Interface mutations in an antibody Fv designed against the brevican Link domain

The target was the Link domain of human brevican core protein, with the sequence: VVFLYREGSARYAFSFSGAQEACARIGAHIATPEQLYAAYLGGYEQCDAGWLSDQTVRYPIQTPREACYGDMDGFPGVRNYGVVDPDDLYDVYCYA

The starting Fv, numbered sequentially along its heavy (H:) and light (L:) chains, was: VH: EVTLKESGPALVKPTQTLTLTCTFSGFSLSTPGVKVGWIRQPPGKALEWLANIDGKDNKEYNPSLKNRLTISKDTSKNQVVLTMTNMDPVDTATYYCARDRLQTFDVWGQGTMVTVSS VL: DIQMTQSPSSLSASVGDRVTITCLASEDIYYELAWYQQKPGKAPKLLIYAADYLASGVPSRFSGSGSGTDYTLTISSLQPEDFATYYCQQDFYLPLTFGGGTKVEIK

Backbone model:
Amino acid sequence: VVFLYREGSARYAFSFSGAQEACARIGAHIATPEQLYAAYLGGYEQCDAGWLSDQTVRYPIQTPREACYGDMDGFPGVRNYGVVDPDDLYDVYCYA
Amino acid sequence: EVTLKESGPALVKPTQTLTLTCTFSGFSLSTPGVKVGWIRQPPGKALEWLANIDGKDNKEYNPSLKNRLTISKDTSKNQVVLTMTNMDPVDTATYYCARDRLQTFDVWGQGTMVTVSS
Amino acid sequence: DIQMTQSPSSLSASVGDRVTITCLASEDIYYELAWYQQKPGKAPKLLIYAADYLASGVPSRFSGSGSGTDYTLTISSLQPEDFATYYCQQDFYLPLTFGGGTKVEIK
Repeated sequence: VVFLYREGSARYAFSFSGAQEACARIGAHIATPEQLYAAYLGGYEQCDAGWLSDQTVRYPIQTPREACYGDMDGFPGVRNYGVVDPDDLYDVYCYA
Repeated sequence: EVTLKESGPALVKPTQTLTLTCTFSGFSLSTPGVKVGWIRQPPGKALEWLANIDGKDNKEYNPSLKNRLTISKDTSKNQVVLTMTNMDPVDTATYYCARDRLQTFDVWGQGTMVTVSS
Repeated sequence: DIQMTQSPSSLSASVGDRVTITCLASEDIYYELAWYQQKPGKAPKLLIYAADYLASGVPSRFSGSGSGTDYTLTISSLQPEDFATYYCQQDFYLPLTFGGGTKVEIK
């Protein structure tokens, strides 16, 4: 199961390496893009940018809205920021 | 109206560095999820993605060309600049810049033909 | 890198024909596929994204379909302005990669 993970109340607190370690601390693994897309196709919705195992940052939107990567012409989808600087800070998607 | 326009030299000698500028209007790189990318097309051949840049200065490069490419931006001028080192005749192509939304190029510039020859 | 193989590389068709172009990805790309149209001397134009969503202003005779590794662009009734080269592009994996193109010519 794919889930967004934070430690404490801090949003966007992990570097890429920190994200991998964070998932491991709770007995999970950083999610792959394939796992996130499978969850999205099954209805998963989360308006939070998170690290995936390929050093991309993505998030699944079922209901387009301005606060979640714009409305993208009213279409749902997985928002993909592409590969980002591993020292930038985001949340993480973990897989258990 | 969203537009992009490429500018730079039409002729470059082998080993020289190519610098191309994309000047765009009608959108901002500060808009979340918006990038500008560069794509090239040798005469009569398929498209090849080169690089993207977003408003947070995140950059993606085609790994086959990564050591030759640099992409940068000047947000105040609505410009994105691509530099490609050590040009060779095989790099002769039309170079396009395009707006990237979610890794899909929805608006393209007209392209600029760059010929690499002695 | 994900290879995108288009077939056929070219075809000849008459106005009014139904035209089908295929794009095969070397791995599952989870519907993250775009189609572009390019006329001689012009920049590509986005037709379809996410496998089956029509871009704004694109005529309804264009449609996309597919899943997994196999994707198809269909033109239900070819028009004179549709003679062009068509490219697919996957955006699930980096680097972004394009197919080799399919040239649609007048018969």

All structures and binding effects described here came from computation rather than measurement.

The first mutant, L:Y53M, was predicted to leave binding essentially unchanged. This CDR-L2 tyrosine lay against F75 in a target loop (target residues carry no prefix), and methionine kept that contact, although L:Y49 lost its own contact with F75. A flexible hydrophobic side chain apparently served as well as the ring. The starting design remained the baseline.

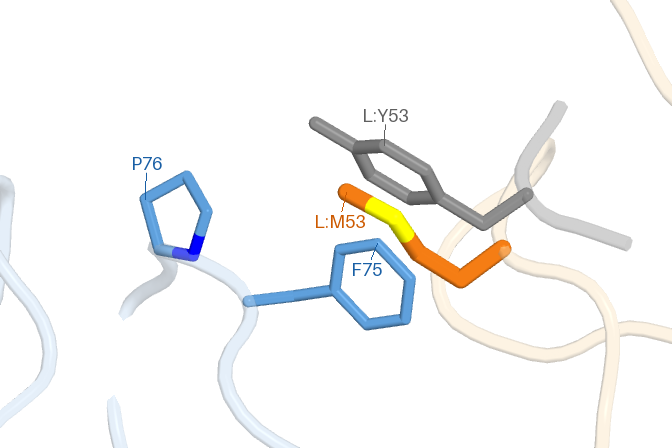
L:Y53M beside F75 and P76, with the old side chain in gray, the new one in orange and target residues in blue. These views use one predicted model apiece and draw its polar contacts as dashes; the description keeps to bonds found in a majority of the models.

The H:P32M/H:L102V/L:F92I/L:L94W mutant was modelled to bind worse than the baseline. Originally, H:P32 grazed Y69, H:L102 lay against Y69, M72 and R79, and L:L94 met V83. L:F92 covered the helical residues P33, E34 and Y37 and made a backbone hydrogen bond to R58. The mutant could not be placed reliably on the target, and the loss could not be assigned to any one mutation.

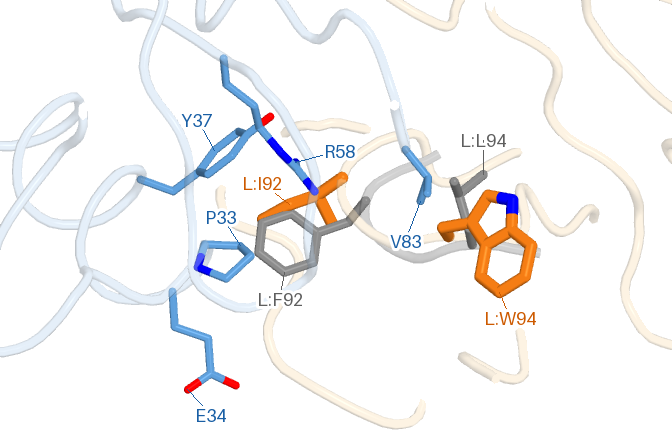
L:F92I and L:L94W with target residues P33, E34, Y37, R58 and V83.

For H:N58E, predicted affinity fell far below the baseline. The CDR-H2 asparagine had rested against V84 and formed a hydrogen bond with the backbone of D85. No dependable complex emerged for the glutamate. A longer, negatively charged side chain plausibly suited this loop poorly, since D85 and D88 already made it acidic.

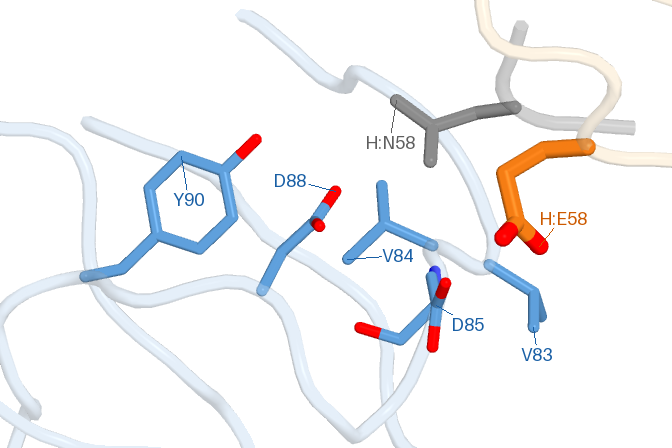
H:N58E with target residues V83, V84, D85, D88 and Y90.

When H:N58H/H:Q103L/L:Y31F/L:L94W was applied, binding was expected to persist at about the same strength. Histidine at H:58 hydrogen-bonded to the backbone of V83 instead of D85 and lay along V83, V84 and D85. H:103 stayed at the fringe of N80 and G82, while L:F31 and L:W94 preserved the contacts with L41 and V83, respectively. Each position thus kept roughly its role, though opposing effects may have cancelled.

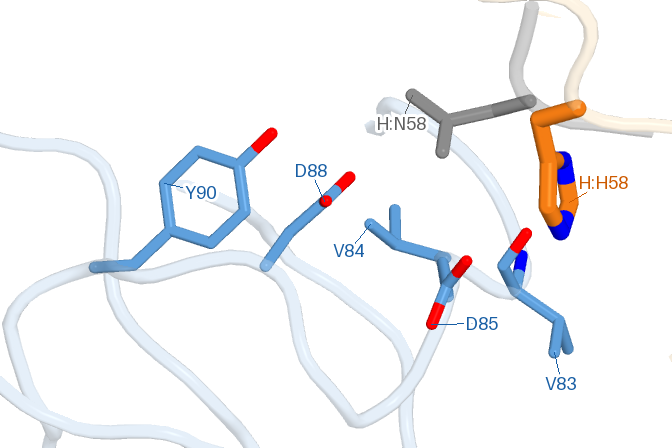
H:N58H alongside V83, V84, D85, D88 and Y90 of the target.

The H:P32Y mutant was predicted to bind about as well as the baseline. Where the CDR-H1 proline had only brushed Y69, tyrosine lay against both Y69 and Y81 and made a backbone hydrogen bond to Y69. Elsewhere, H:K56 gained a salt bridge with D88 and a hydrogen bond to Y90, and H:R101 paired with D71. The contacts did not explain why these additions brought no benefit.

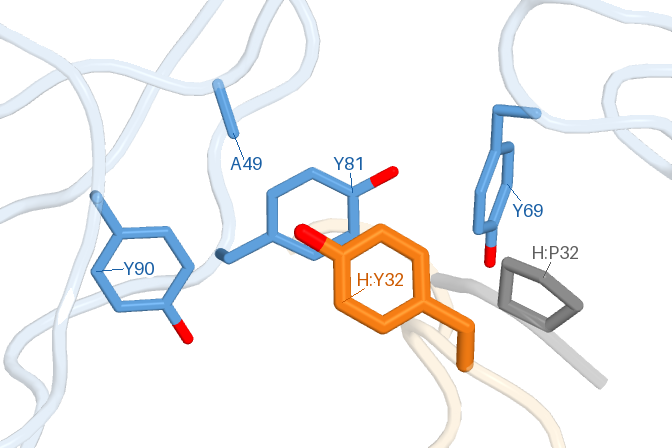
H:P32Y with target residues A49, Y69, Y81 and Y90.

For H:P32I, computed affinity stayed level. Isoleucine exchanged the proline's faint contact with Y69 for a hydrophobic contact with Y81. Since neither an aromatic nor a branched side chain improved on proline, this position seemed to accommodate extra bulk without rewarding it.

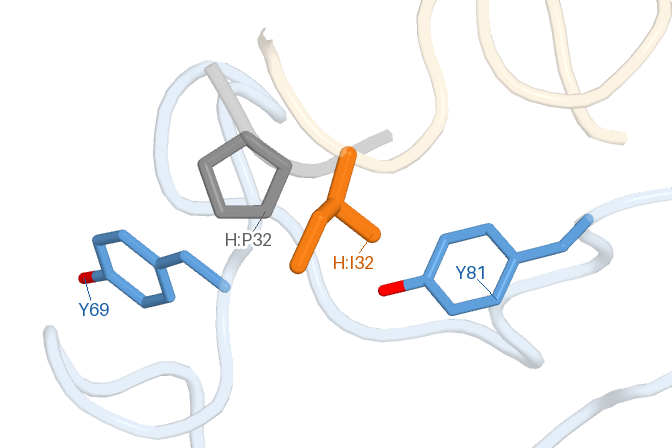
H:P32I near the target tyrosines Y69 and Y81.

With H:L102I, the modelled strength of binding was about the same. The CDR-H3 leucine had contacted Y69, M72 and R79, whereas isoleucine met G70, R79 and N80. The two isomers offer similar nonpolar surface, and moving the branch point appeared to trade one set of contacts for another of similar worth.

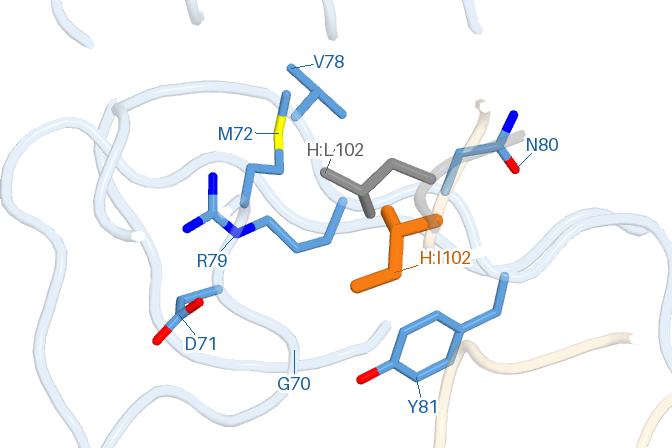
H:L102I among target residues G70, M72, R79, N80 and Y81.

The L:Y30K mutant was predicted to bind far worse. The CDR-L1 tyrosine had lain across E34 and Y37 on the target helix, and the lysine mutant gave no trustworthy arrangement of the complex. A positive charge might have seemed a natural partner for E34, but the result suggested that the broad, flat surface of the ring mattered more.

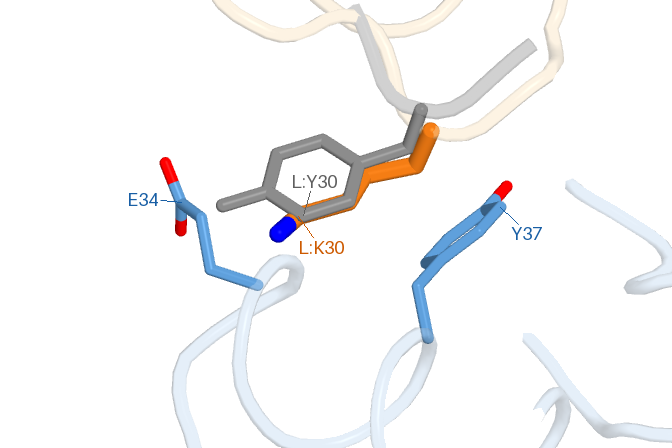
L:Y30K next to E34 and Y37 of the target.

For L:L94V, predicted affinity slipped slightly. Leucine in CDR-L3 had sat against V83, which valine, one carbon shorter, scarcely reached. L:Y53 also lost its contact with F75, although a few heavy-chain contacts appeared. The simplest reading was that L:94 needed enough length to meet its hydrophobic partner.

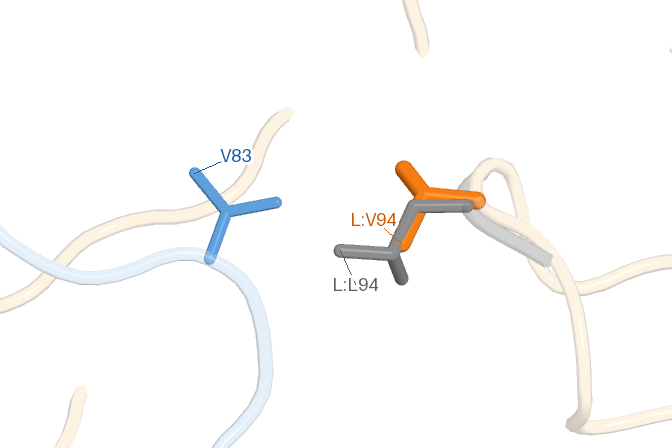
L:L94V and target residue V83.

When L:Y53L was introduced, binding was expected to hold steady. Leucine took over the tyrosine's contact with F75, and, as with methionine, L:Y49 lost F75 while H:L102 lost M72 and R79. Together the two mutants implied that F75 accepted various hydrophobic partners at L:53, with no need for a ring or hydroxyl.

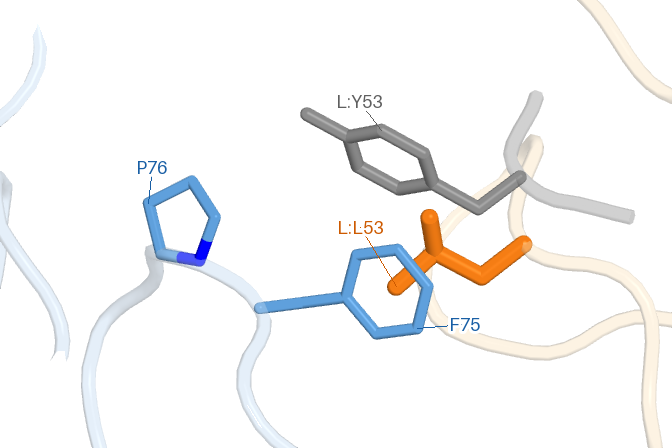
L:Y53L with target residues F75 and P76.

The L:E32V mutant was computed to bind about equally well. Valine in CDR-L1 leaned on Y37 as glutamate had, suggesting that this contact relied on the carbon atoms more than the charge. H:Q103 gained a hydrogen bond to Y37 and L:Y31 reached Y37 and Y40, while H:K35 lost its hydrogen bond to the Y81 backbone. The baseline was still the starting design.

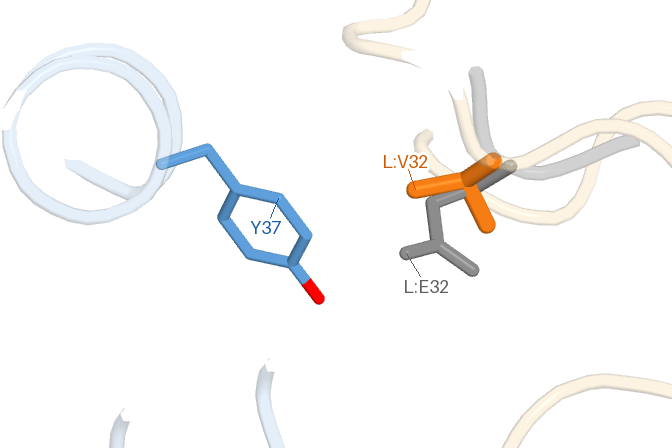
L:E32V beside Y37 of the target.

For H:L102Y, predicted affinity rose, and this mutant became the baseline. Tyrosine kept the leucine's contacts with M72 and R79, extended along the strand to N80 and Y81, and replaced the nonpolar contact with Y69 by a hydrogen bond to its backbone. The framework residue L:Y49 also engaged M72, including a hydrogen bond to its backbone, and H:K56 bonded to Y90. Given that isoleucine had made no difference, this site seemed to reward a larger side chain that combined a broad surface with a polar tip.

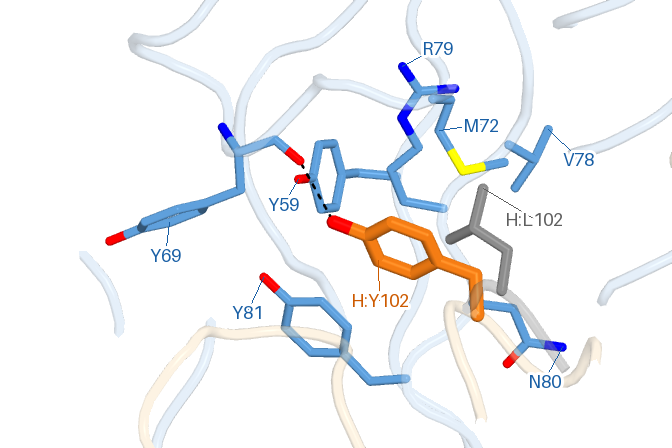
H:L102Y among target residues Y69, M72, R79, N80 and Y81.

When L:Y30F was added, binding was predicted to strengthen slightly, and the mutation was carried forward. Phenylalanine covered E34 and Y37 just as tyrosine had, so its contacts did not account for the small gain. Set beside the lysine result, it suggested that the ring was the useful part of this residue and the hydroxyl was dispensable.

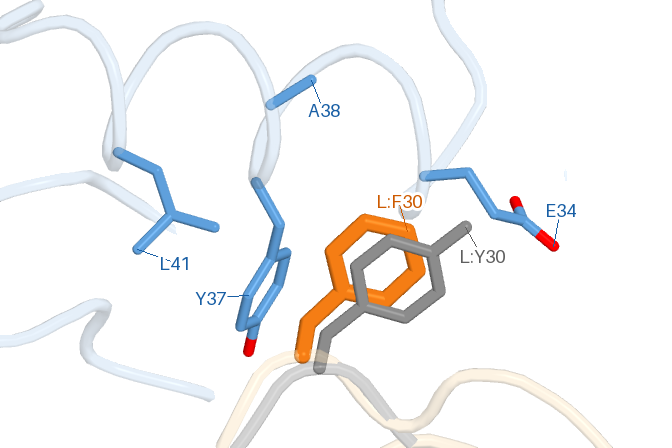
L:Y30F with the target's helical residues E34, Y37, A38 and L41.

The H:T104I/L:A55M/L:D91N/L:Y93L mutant was modelled to bind better, and all four mutations entered the baseline. H:I104 in CDR-H3 and L:M55 in CDR-L2 came just within reach of M72 and D73, respectively, where their predecessors had made no lasting contact. In CDR-L3, L:N91 turned a glancing approach to N80 into a backbone hydrogen bond. L:L93 settled against P33, giving up the tyrosine's hydrogen bond and packing with E34, and L:E27 came close to the like-charged E34. Removing the charge at L:91 may have helped against this acidic target, but no mutation was tested alone, so the gain belonged to the set.

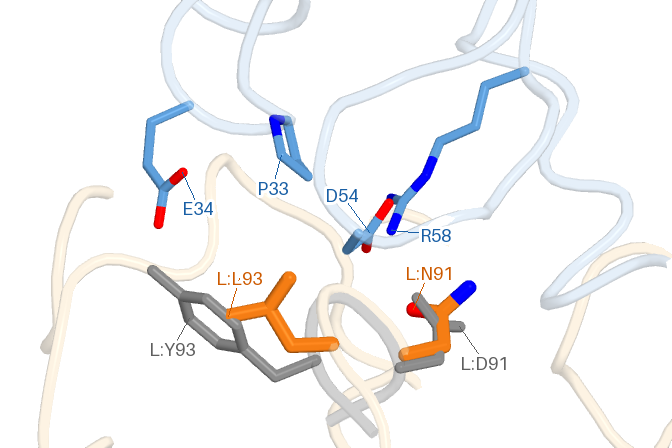
L:Y93L and L:D91N with target residues P33, E34, D54 and R58.

For L:F30K/L:Y31V/L:Y49F/L:F92L, computed affinity probably fell, and the baseline was kept. Lysine at L:30 lay along E34, Y37 and L41, but valine at L:31 hardly reached the tyrosine's former partner, L41. Phenylalanine at L:49 still met M72 and F75 but, lacking a hydroxyl, lost the hydrogen bond to the M72 backbone. Leucine at L:92 retained Y37 and the backbone bond to R58 while losing P33 and E34, and L:L94 parted from V83. Thinner aromatic cover of the helix was a plausible cause, though the four effects could not be separated.

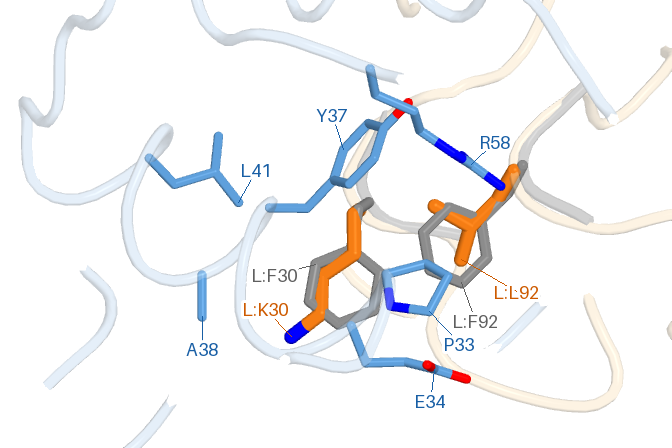
L:F92L and L:F30K with target residues P33, E34, Y37, A38, L41 and R58.

When H:N58I/H:R101W/L:Y53I/L:L94W was applied, binding was predicted to weaken greatly, and the mutations were discarded. Isoleucine at H:58 lay along V83, V84 and D85 but could not reproduce the asparagine's hydrogen bond. H:W101 rested on M72, where arginine had only skimmed M72 and D73. L:I53 kept F75 but lost P76, and L:W94 lost V83 without finding another partner. Backbone hydrogen bonds changed too, as H:K35 switched from Y81 to V83, H:E60 released V83 and H:Y102 released Y69. This disruption may have underlain the loss. No single mutation could be blamed, and L:L94W had earlier been tolerated in different company.

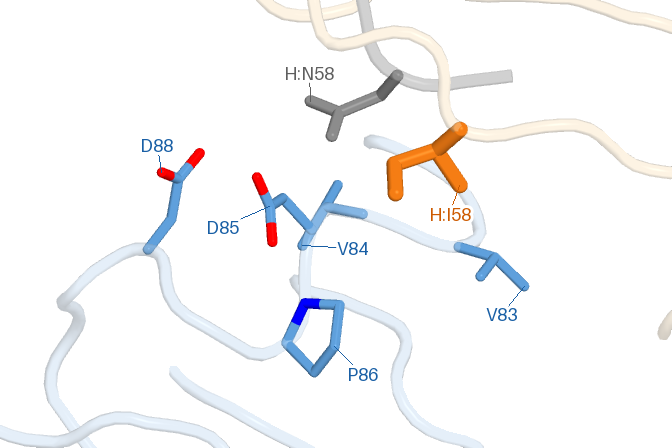
H:N58I with target residues V83, V84, D85, P86 and D88.

The best design overall therefore carried H:L102Y/H:T104I/L:Y30F/L:A55M/L:D91N/L:Y93L. It was predicted to bind far better than the starting Fv, and its interface was modelled with confidence. Its sequence was: VH: EVTLKESGPALVKPTQTLTLTCTFSGFSLSTPGVKVGWIRQPPGKALEWLANIDGKDNKEYNPSLKNRLTISKDTSKNQVVLTMTNMDPVDTATYYCARDRYQIFDVWGQGTMVTVSS VL: DIQMTQSPSSLSASVGDRVTITCLASEDIFYELAWYQQKPGKAPKLLIYAADYLMSGVPSRFSGSGSGTDYTLTISSLQPEDFATYYCQQNFLLPLTFGGGTKVEIK

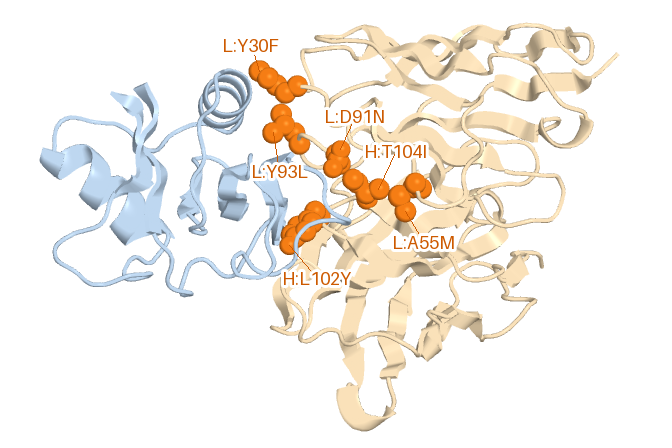
The final complex, with the target in pale blue, the binder in pale orange and the side chains that differ from the start as orange spheres.

Taken together, the predictions favored a heavy chain that made hydrogen bonds to the target backbone. The clearest single gain came from tyrosine at H:102, which bonded to Y69 while covering M72 and the strand from R79 to Y81. H:K35, H:E60 and H:N58 continued this pattern at Y81, V83 and D85, although the first of these bonds was once lost without evident cost. At H:58, a neutral side chain able to form hydrogen bonds appeared the safest choice.

In the light chain, the predictions favored an aromatic ring at L:30 against E34 and Y37, with phenylalanine slightly ahead of tyrosine, and a hydrophobic residue at L:94 long enough to reach V83. Combined mutants gave less direct support for keeping rings at L:31 and L:92 and tyrosine at L:49, and they supported H:I104, L:M55, L:N91 and L:L93 only as a group. H:32, L:32 and L:53 accepted the largely hydrophobic replacements tried, without predicted gain. The changes most clearly disfavored were glutamate at H:58, beside the acidic loop, and lysine in place of the ring at L:30.